# Mutating a minibinder against a Roadblock/LAMTOR2 domain protein

The target is a Roadblock/LAMTOR2 domain-containing protein from a Deltaproteobacteria bacterium.

Target sequence: MTFREILERIVLQTPGALAGAVMAADGIPIDELEREEGSVDLTAVAVEFQRVLDQARKVAGALYGPSGGGLEELILITSVHQLYFRQIDDEFFVTIALKTTGSLGKARYLVRSLLQELRDAL

Starting binder sequence: QRRKLTKEDKELKDKLNKVLIQYKKENKDKLTEESLKRFKRIFYSFMKYVYDNGVKNAKKLVEEFKKELQ

Structure prediction before any mutation:
């Protein structure tokens, strides 16, 4: 499956999902999908979210060392959106943006079930 | 500060992704962990180039990539 096909499955099958992106660890987007054009500027969100992820990765490294696998998942819930982060491998991650009413559990389930497809598309 | 990808940029990216997946599938017996890491680096470099510059010279980059595989 391509990144586009994987993102379509996750975003379109998750109630309340707004957008998804596959990104490099430095925040460069590899692919992205918006359910509704203009509803979420995922590129802008990703730039700021990357700063949060960098700090979370530093915390994980400080606690468990560089050989400990690092940050695997992060969930950020705000009054506007929910953001789900999942590390794919050492160099790439996927992020999903949802409405506050969106099914975060469904998004997490689909991402985890498609994780090998994401790795294979890299 | 990063620019948004155009529709043309996204279409080229999608074509490259399909080509790389098909190549890895067809050459599964020849691929090593090292060669797979090279593919990831090349794909990342291509996306960085497209993101920074658009598709203007992306066709040249694709042809250079194809030469490196052969």
């Amino acid at each position: 499956m391509t990144f586009r096909e994987i993102l379509e499955r996750i975003v379109l099958q998750t109630p309340g999902a707004l957008a998804g992106a596959v990104m490099a660890a430095d925040g460069i987007p590899i692919d992205e999908l918006e359910r509704e054009e203009g509803s979420v500027d995922l590129t802008a969100v990703a730039v700021e979210f990357q700063r949060v992820l960098d700090q979370a990765r530093k915390v994980a490294g400080a606690l468990y060392g560089p050989s400990g696998g690092g940050l695997e998942e992060l969930i950020l819930i705000t009054s506007v959106h929910q953001l789900y982060f999942r590390q794919i491998d050492d160099e790439f991650f996927v992020t999903i943006a949802l409405k506050t009413t969106g099914s975060l559990g469904k998004a997490r389930y689909l991402v985890r079930s498609l994780l090998q497809e994401l790795r294979d598309a890299l | 500060q990063r620019r948004k990808l155009t529709k043309e940029d996204k279409e080229l990216k999608d074509k490259l992704n399909k080509v790389l997946i098909q190549y890895k599938k067809e050459n599964k017996d020849k691929l090593t962990e090292e060669s797979l890491k090279r593919f990831k680096r090349i794909f990342y470099s291509f996306m960085k180039y497209v993101y920074d510059n658009g598709v203007k010279n992306a066709k040249k980059l694709v042809e250079e990539f194809k030469k490196e595989l052969q």

All structures and binding effects described here are computed rather than measured.

## Design 1: K10Y and N17D

With the starting binder as template, K10Y and N17D weaken predicted binding. In the template, Lys10 only grazes the target, while Asn17 rests against target Thr2 and Phe3 and hydrogen-bonds to the backbones of Phe3 and Ala121. The mutant cannot be placed reliably. Aspartate lacks asparagine's donor group, a plausible cause, although Tyr10 may contribute. Neither mutation is kept.

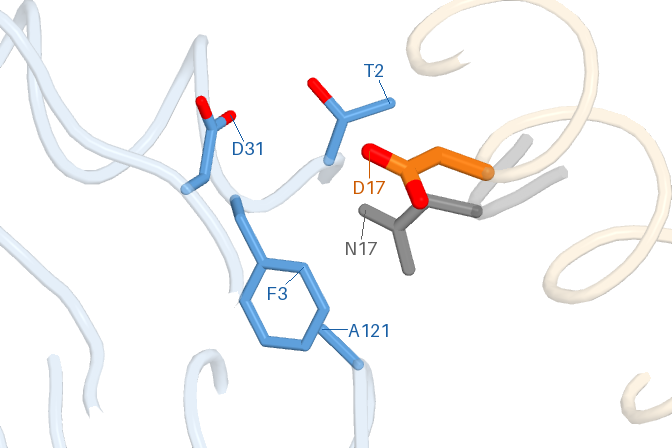
N17D beside target Thr2, Phe3, Asp31 and Ala121, with the old side chain gray, the new one orange and target residues blue. In every panel, a dashed line is a polar contact in that particular model; some don't hold up in repeat predictions, and the text doesn't count them.

## Design 2: R2L, I21T and Y51W

R2L, I21T and Y51W come out behind in the prediction and are discarded. Each alters a contact: binder Arg2 with target Ile28, Ile21 with target Thr2 and Ala121, and Tyr51 with target Pro29. Threonine offers less nonpolar surface and tryptophan needs more room, but no dependable complex emerges to test either explanation.

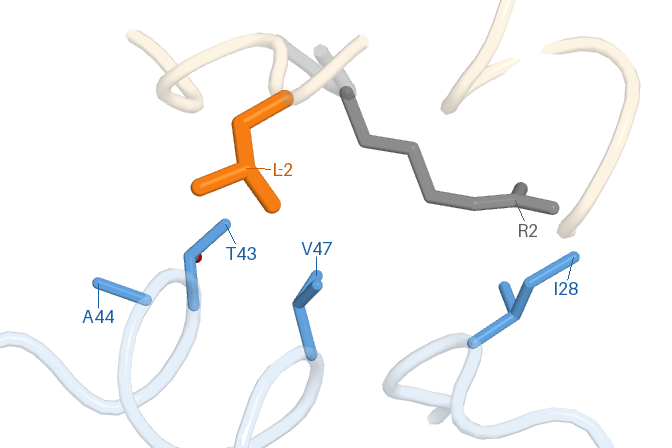
R2L near target Ile28, Thr43, Ala44 and Val47.

## Design 3: K13Y and Y51F

K13Y with Y51F is disfavored by the calculation, so the template stands. Binder Lys13 lies against target Ile30 and Asp31, forming a salt bridge with the latter. Tyrosine cannot supply that charge, and Y51F removes a hydroxyl near target Pro29. The mutant's placement is uncertain, and either change could matter.

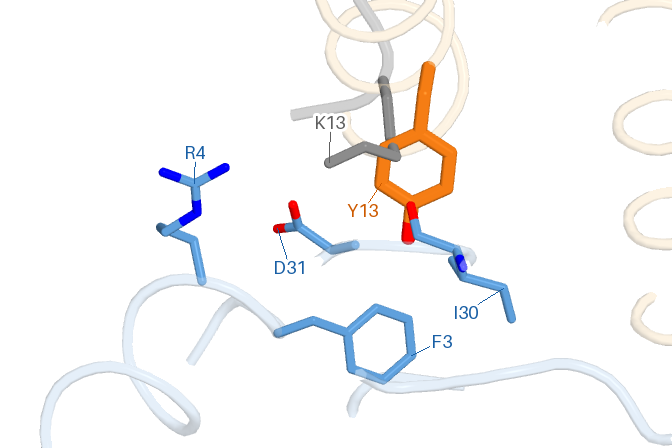
K13Y among target Phe3, Arg4, Ile30 and Asp31.

## Design 4: K10R

K10R gives a predicted gain and enters the template. Binder Lys10 makes only glancing contact with target Arg4 and Glu32. The new arginine sits close to target Arg4, where like charges would ordinarily repel, so the contacts do not explain the gain.

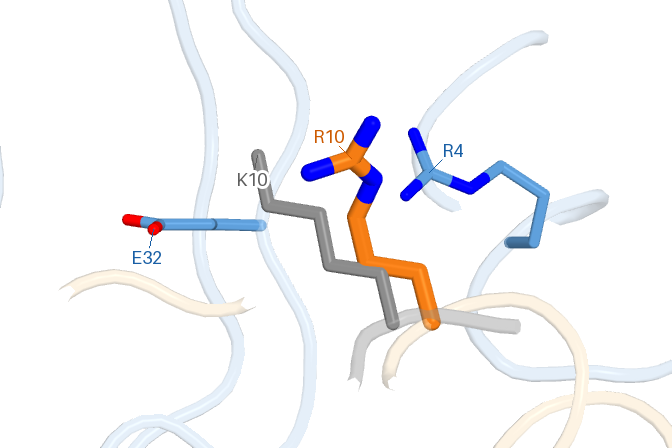
K10R with target Arg4 and Glu32.

## Design 5: K13L, D14L and M47I

With K13L, D14L and M47I, predicted binding is much stronger, and all three are kept. Binder Leu13 gives up lysine's salt bridge to target Asp31, but removes a positive charge near target Arg4 and settles against Ile30. Binder Leu14 replaces an acid close to target Asp31 and contacts target Thr2, Phe3 and Arg4. Binder Ile47 retains methionine's contact with target Ile30 and adds Phe92.

The binder also shifts, its Arg10 and Glu11 forming salt bridges with target Glu32 and Arg4, respectively. Exchanging repulsion for nonpolar packing probably helps, though no single mutation can be credited.

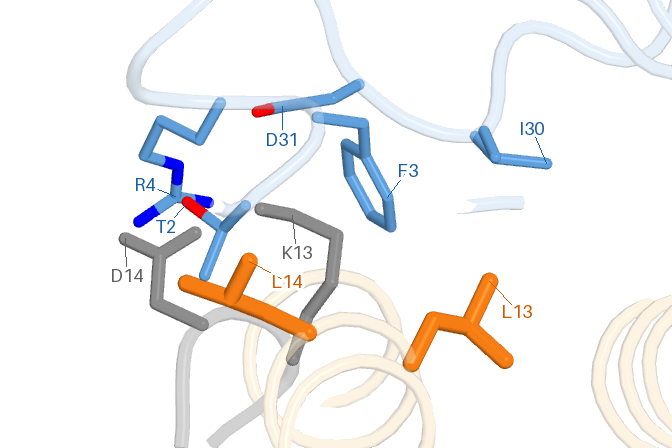
D14L and K13L with target Thr2, Phe3, Arg4, Ile30 and Asp31.

## Design 6: L13Q and K18P

L13Q and K18P bring a large predicted loss and are dropped. Glutamine puts a polar amide where binder Leu13 meets target Ile30. Proline replaces binder Lys18, which touches target Thr2, and may distort the first helix because it lacks a backbone NH. Both explanations are tentative, as the mutant has no well-defined binding mode.

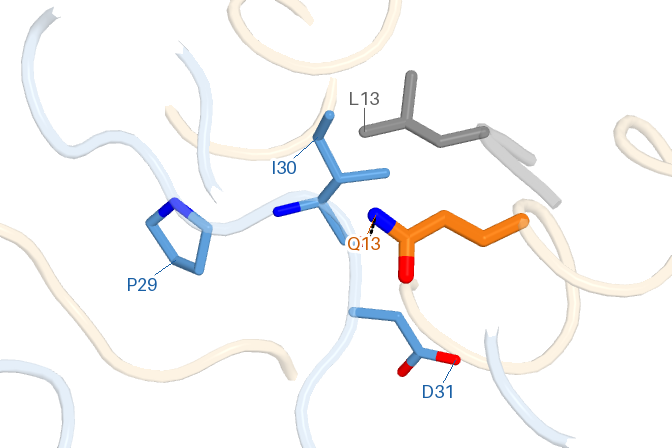
L13Q beside target Pro29, Ile30 and Asp31.

## Design 7: F43G and Y51F

The calculation strongly disfavors F43G with Y51F, and neither is retained. Binder Phe43 fits against a hydrophobic cluster of target Phe3, Phe92 and Leu122, while binder Tyr51 meets target Ile28. No reliable complex results. Glycine would leave the cluster uncovered and could loosen the second helix, but Y51F, also present in design 3, may share responsibility.

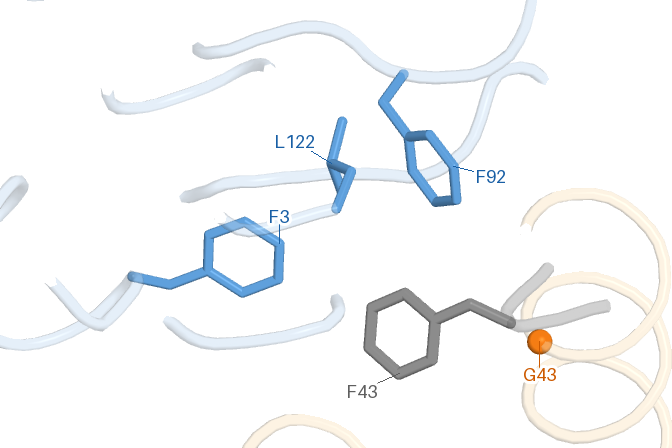
F43G facing target Phe3, Phe92 and Leu122.

## Design 8: K18T, K40R and K48N

K18T, K40R and K48N fall far behind in the prediction, leaving the template unchanged. Binder Arg40 preserves lysine's salt bridge to target Asp89, but loses packing with Glu91 and Phe92 and hydrogen bonds to the Arg119 and Leu122 backbones. Binder Thr18 scarcely reaches target Thr2, and binder Asn48 forfeits a salt bridge to target Asp26. Lysine's compact charged tip may suit position 40 better, although the effects are not separated.

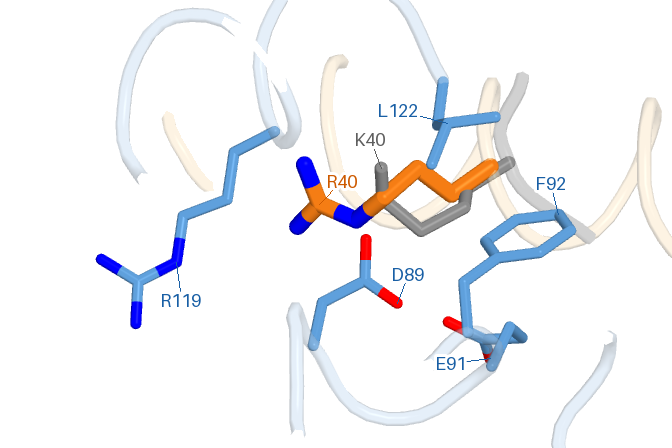
K40R among target Asp89, Glu91, Phe92, Arg119 and Leu122.

## Design 9: I21L and S45D

I21L and S45D come out ahead in the prediction and join the template. Binder Leu21 touches target Thr2 and Ala121 just as isoleucine does, and position 45 has no persistent contact before or after. Binder Asn17 even loses its hydrogen bond to target Phe3. The contacts leave the gain unexplained; leucine's greater helix propensity is one possibility.

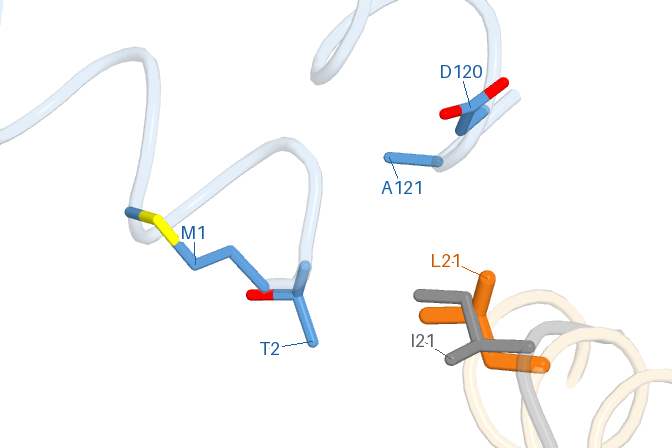
I21L near target Met1, Thr2, Asp120 and Ala121.

## Design 10: K4R

K4R leaves predicted binding essentially unchanged and is not adopted here. Lys4, in the binder's N-terminal loop, has no lasting target partner, whereas arginine touches and hydrogen-bonds to target Thr43. A new contact need not bring a net benefit, perhaps because ordering a flexible side chain has a cost.

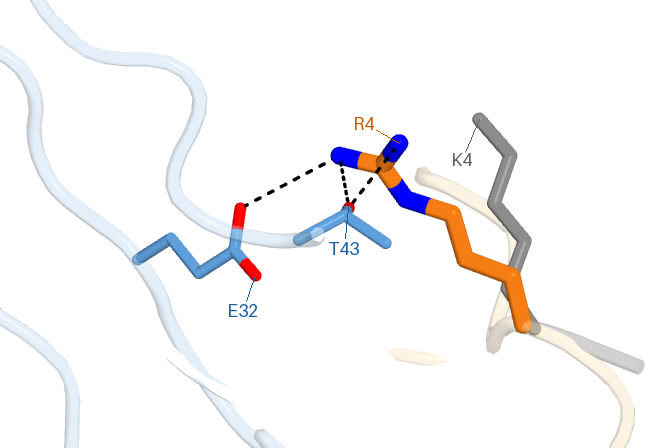
K4R with target Glu32 and Thr43.

## Design 11: K4R and I47G

K4R combined with I47G is favored by the calculation, and both carry forward. Binder Gly47 gives up contact with target Ile30 and Phe92, while binder Arg4 now forms salt bridges with target Glu32 and Glu34 and touches Leu42. Binder Leu5 moves from target Ile28 to Pro29 and Asp31, and binder Arg10 releases target Glu32.

Since K4R alone is neutral, I47G makes the difference in this background, possibly by giving the loop room to settle differently.

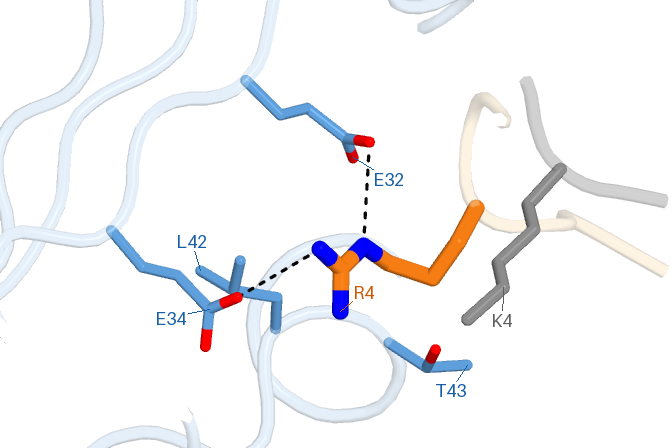
K4R near target Glu32, Glu34, Leu42 and Thr43, with the earlier binder superimposed on the new pose.

## Design 12: F43L

F43L makes predicted binding much weaker, so phenylalanine stays. Binder Leu43 still touches target Phe3, Ile30 and Leu122 but no longer reaches Phe92. Farther away, binder Arg4 loses its salt bridge to target Glu32. This single mutation suggests that hydrophobicity alone is insufficient: the cluster seems to need the ring's size and shape.

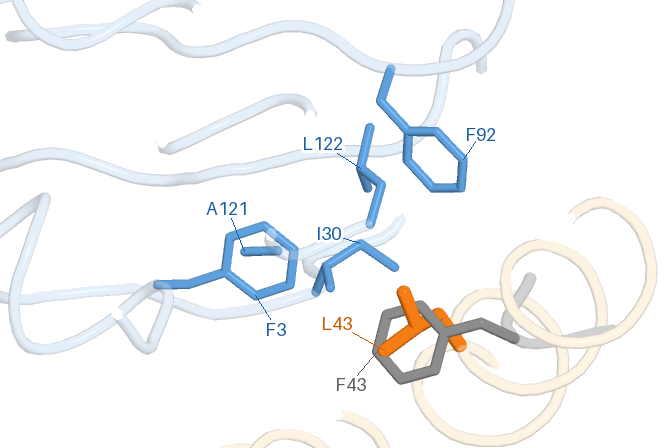
F43L among target Phe3, Ile30, Phe92, Ala121 and Leu122.

## Design 13: R3E, L14G and K24Q

R3E, L14G and K24Q produce a large predicted loss and are set aside. In the template, Arg3 brushes target Pro29, Leu14 covers target Thr2, Phe3 and Arg4, and Lys24 hydrogen-bonds to the target Asp120 backbone. The mutant's position is unresolved. Gly14 is a reasonable suspect, removing both packing and helix stability, but is not tested alone.

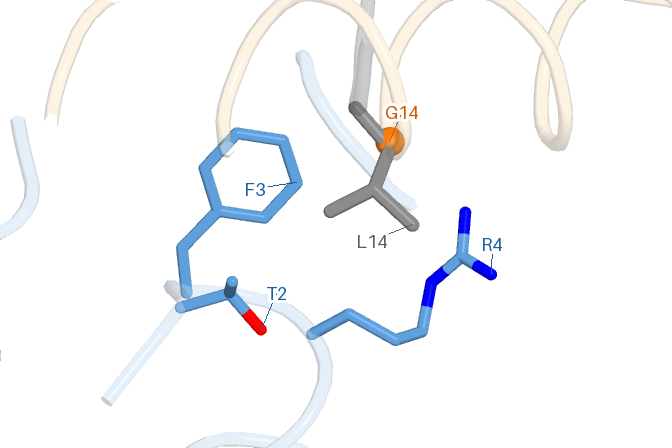
L14G beside target Thr2, Phe3 and Arg4, with the mutant superimposed on the template's pose.

## Design 14: E11D, L13I and N17H

Together, E11D, L13I and N17H are strongly disfavored by the calculation, and none is kept. Binder Asp11 preserves the salt bridge to target Arg4, but the β-branched Ile13 hardly reaches target Ile30. Binder His17 retains the hydrogen bond to target Ala121 and adds packing, while binder Arg2, Arg4 and Leu5 each lose some. Poorer fit along the helix may unsettle the loop.

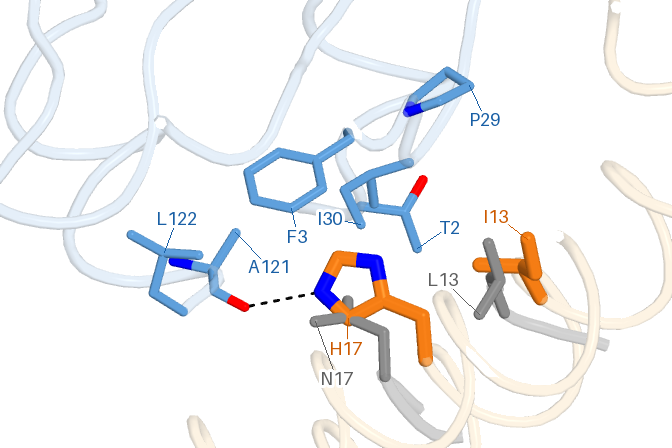
N17H and L13I with target Thr2, Phe3, Ile30 and Ala121.

## Design 15: R2Y, K7Q and E8A

R2Y, K7Q and E8A strengthen predicted binding and pass into the template. Binder Arg2 touches target Ala46 and hydrogen-bonds to the Gly27 backbone. Tyrosine instead spreads across target Pro29, Thr43, Ala46 and Val47 and hydrogen-bonds to Glu32, pairing a ring with a largely nonpolar patch. Binder positions 7 and 8 have no stable target contact in either design, so Tyr2 is the likeliest contributor, although effects on the helix remain possible.

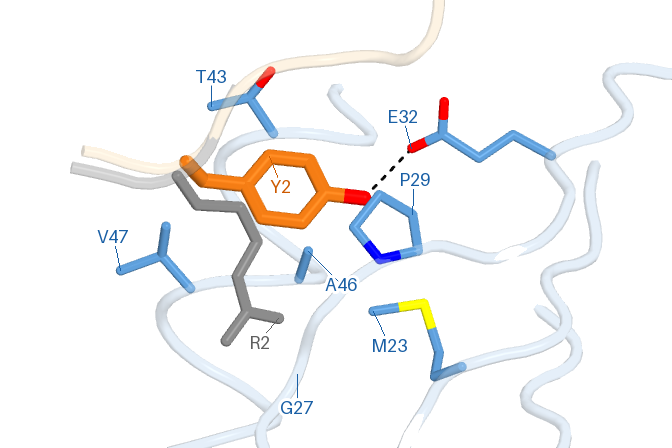
R2Y among target Gly27, Pro29, Glu32, Thr43, Ala46 and Val47.

## Design 16: Y2F and K40F

Y2F and K40F come out far behind in the prediction and are rejected. Binder Phe2 lacks the hydroxyl for bonding to target Glu32. Binder Phe40 can reproduce neither lysine's salt bridge to target Asp89 nor its hydrogen bond to the Arg119 backbone. Either polar loss could matter, but no trustworthy complex is obtained.

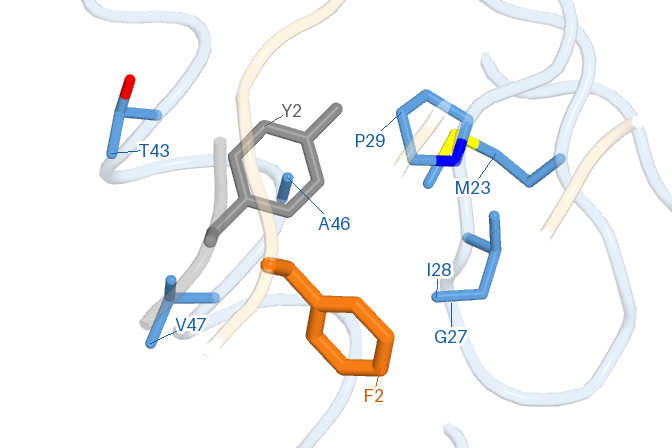
Y2F near target Pro29, Thr43, Ala46 and Val47, with the mutant superimposed on the template's pose.

## What the target wants from a binder

Design 15 is the best overall, with a confidently modelled interface and much stronger predicted binding than the start. It carries R2Y, K4R, K7Q, E8A, K10R, K13L, D14L, I21L, S45D and M47G.

Final binder sequence: QYRRLTQADRELLLKLNKVLLQYKKENKDKLTEESLKRFKRIFYDFGKYVYDNGVKNAKKLVEEFKKELQ

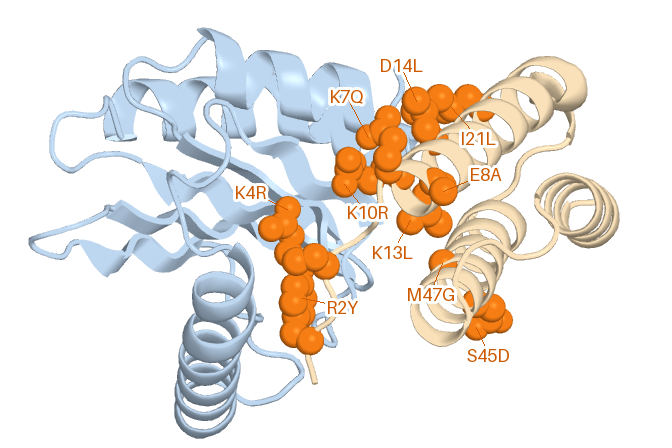
The final complex, with the target pale blue, the binder pale orange and side chains that differ from the start as orange spheres.

The predictions favor a nonpolar center. Binder Phe43 covers target Phe3, Ile30 and Leu122, and has the clearest support from a single mutation. Leucines at binder positions 13, 14 and 21 extend the packing over target Ile30, Thr2 and Ala121. Position 47 needs no side chain when binder Arg4 is present.

Around this center, they favor matched polar groups: Asn17, Lys24 and Lys40 bonding to the target backbone, Lys40 also pairing with target Asp89, Glu11 with target Arg4, and Tyr44 with target Asp26. In the binder's loop, Tyr2 covers the patch around target Ala46, Leu5 lies along target Pro29 to Glu32, and Arg4 meets target Glu32 and Glu34.

The predictions disfavor shrinking binder Phe43. With less certainty, because these mutations come in groups, they also argue against glycine at 14, proline at 18, and replacing Leu13, Asn17, Lys40 or Tyr51.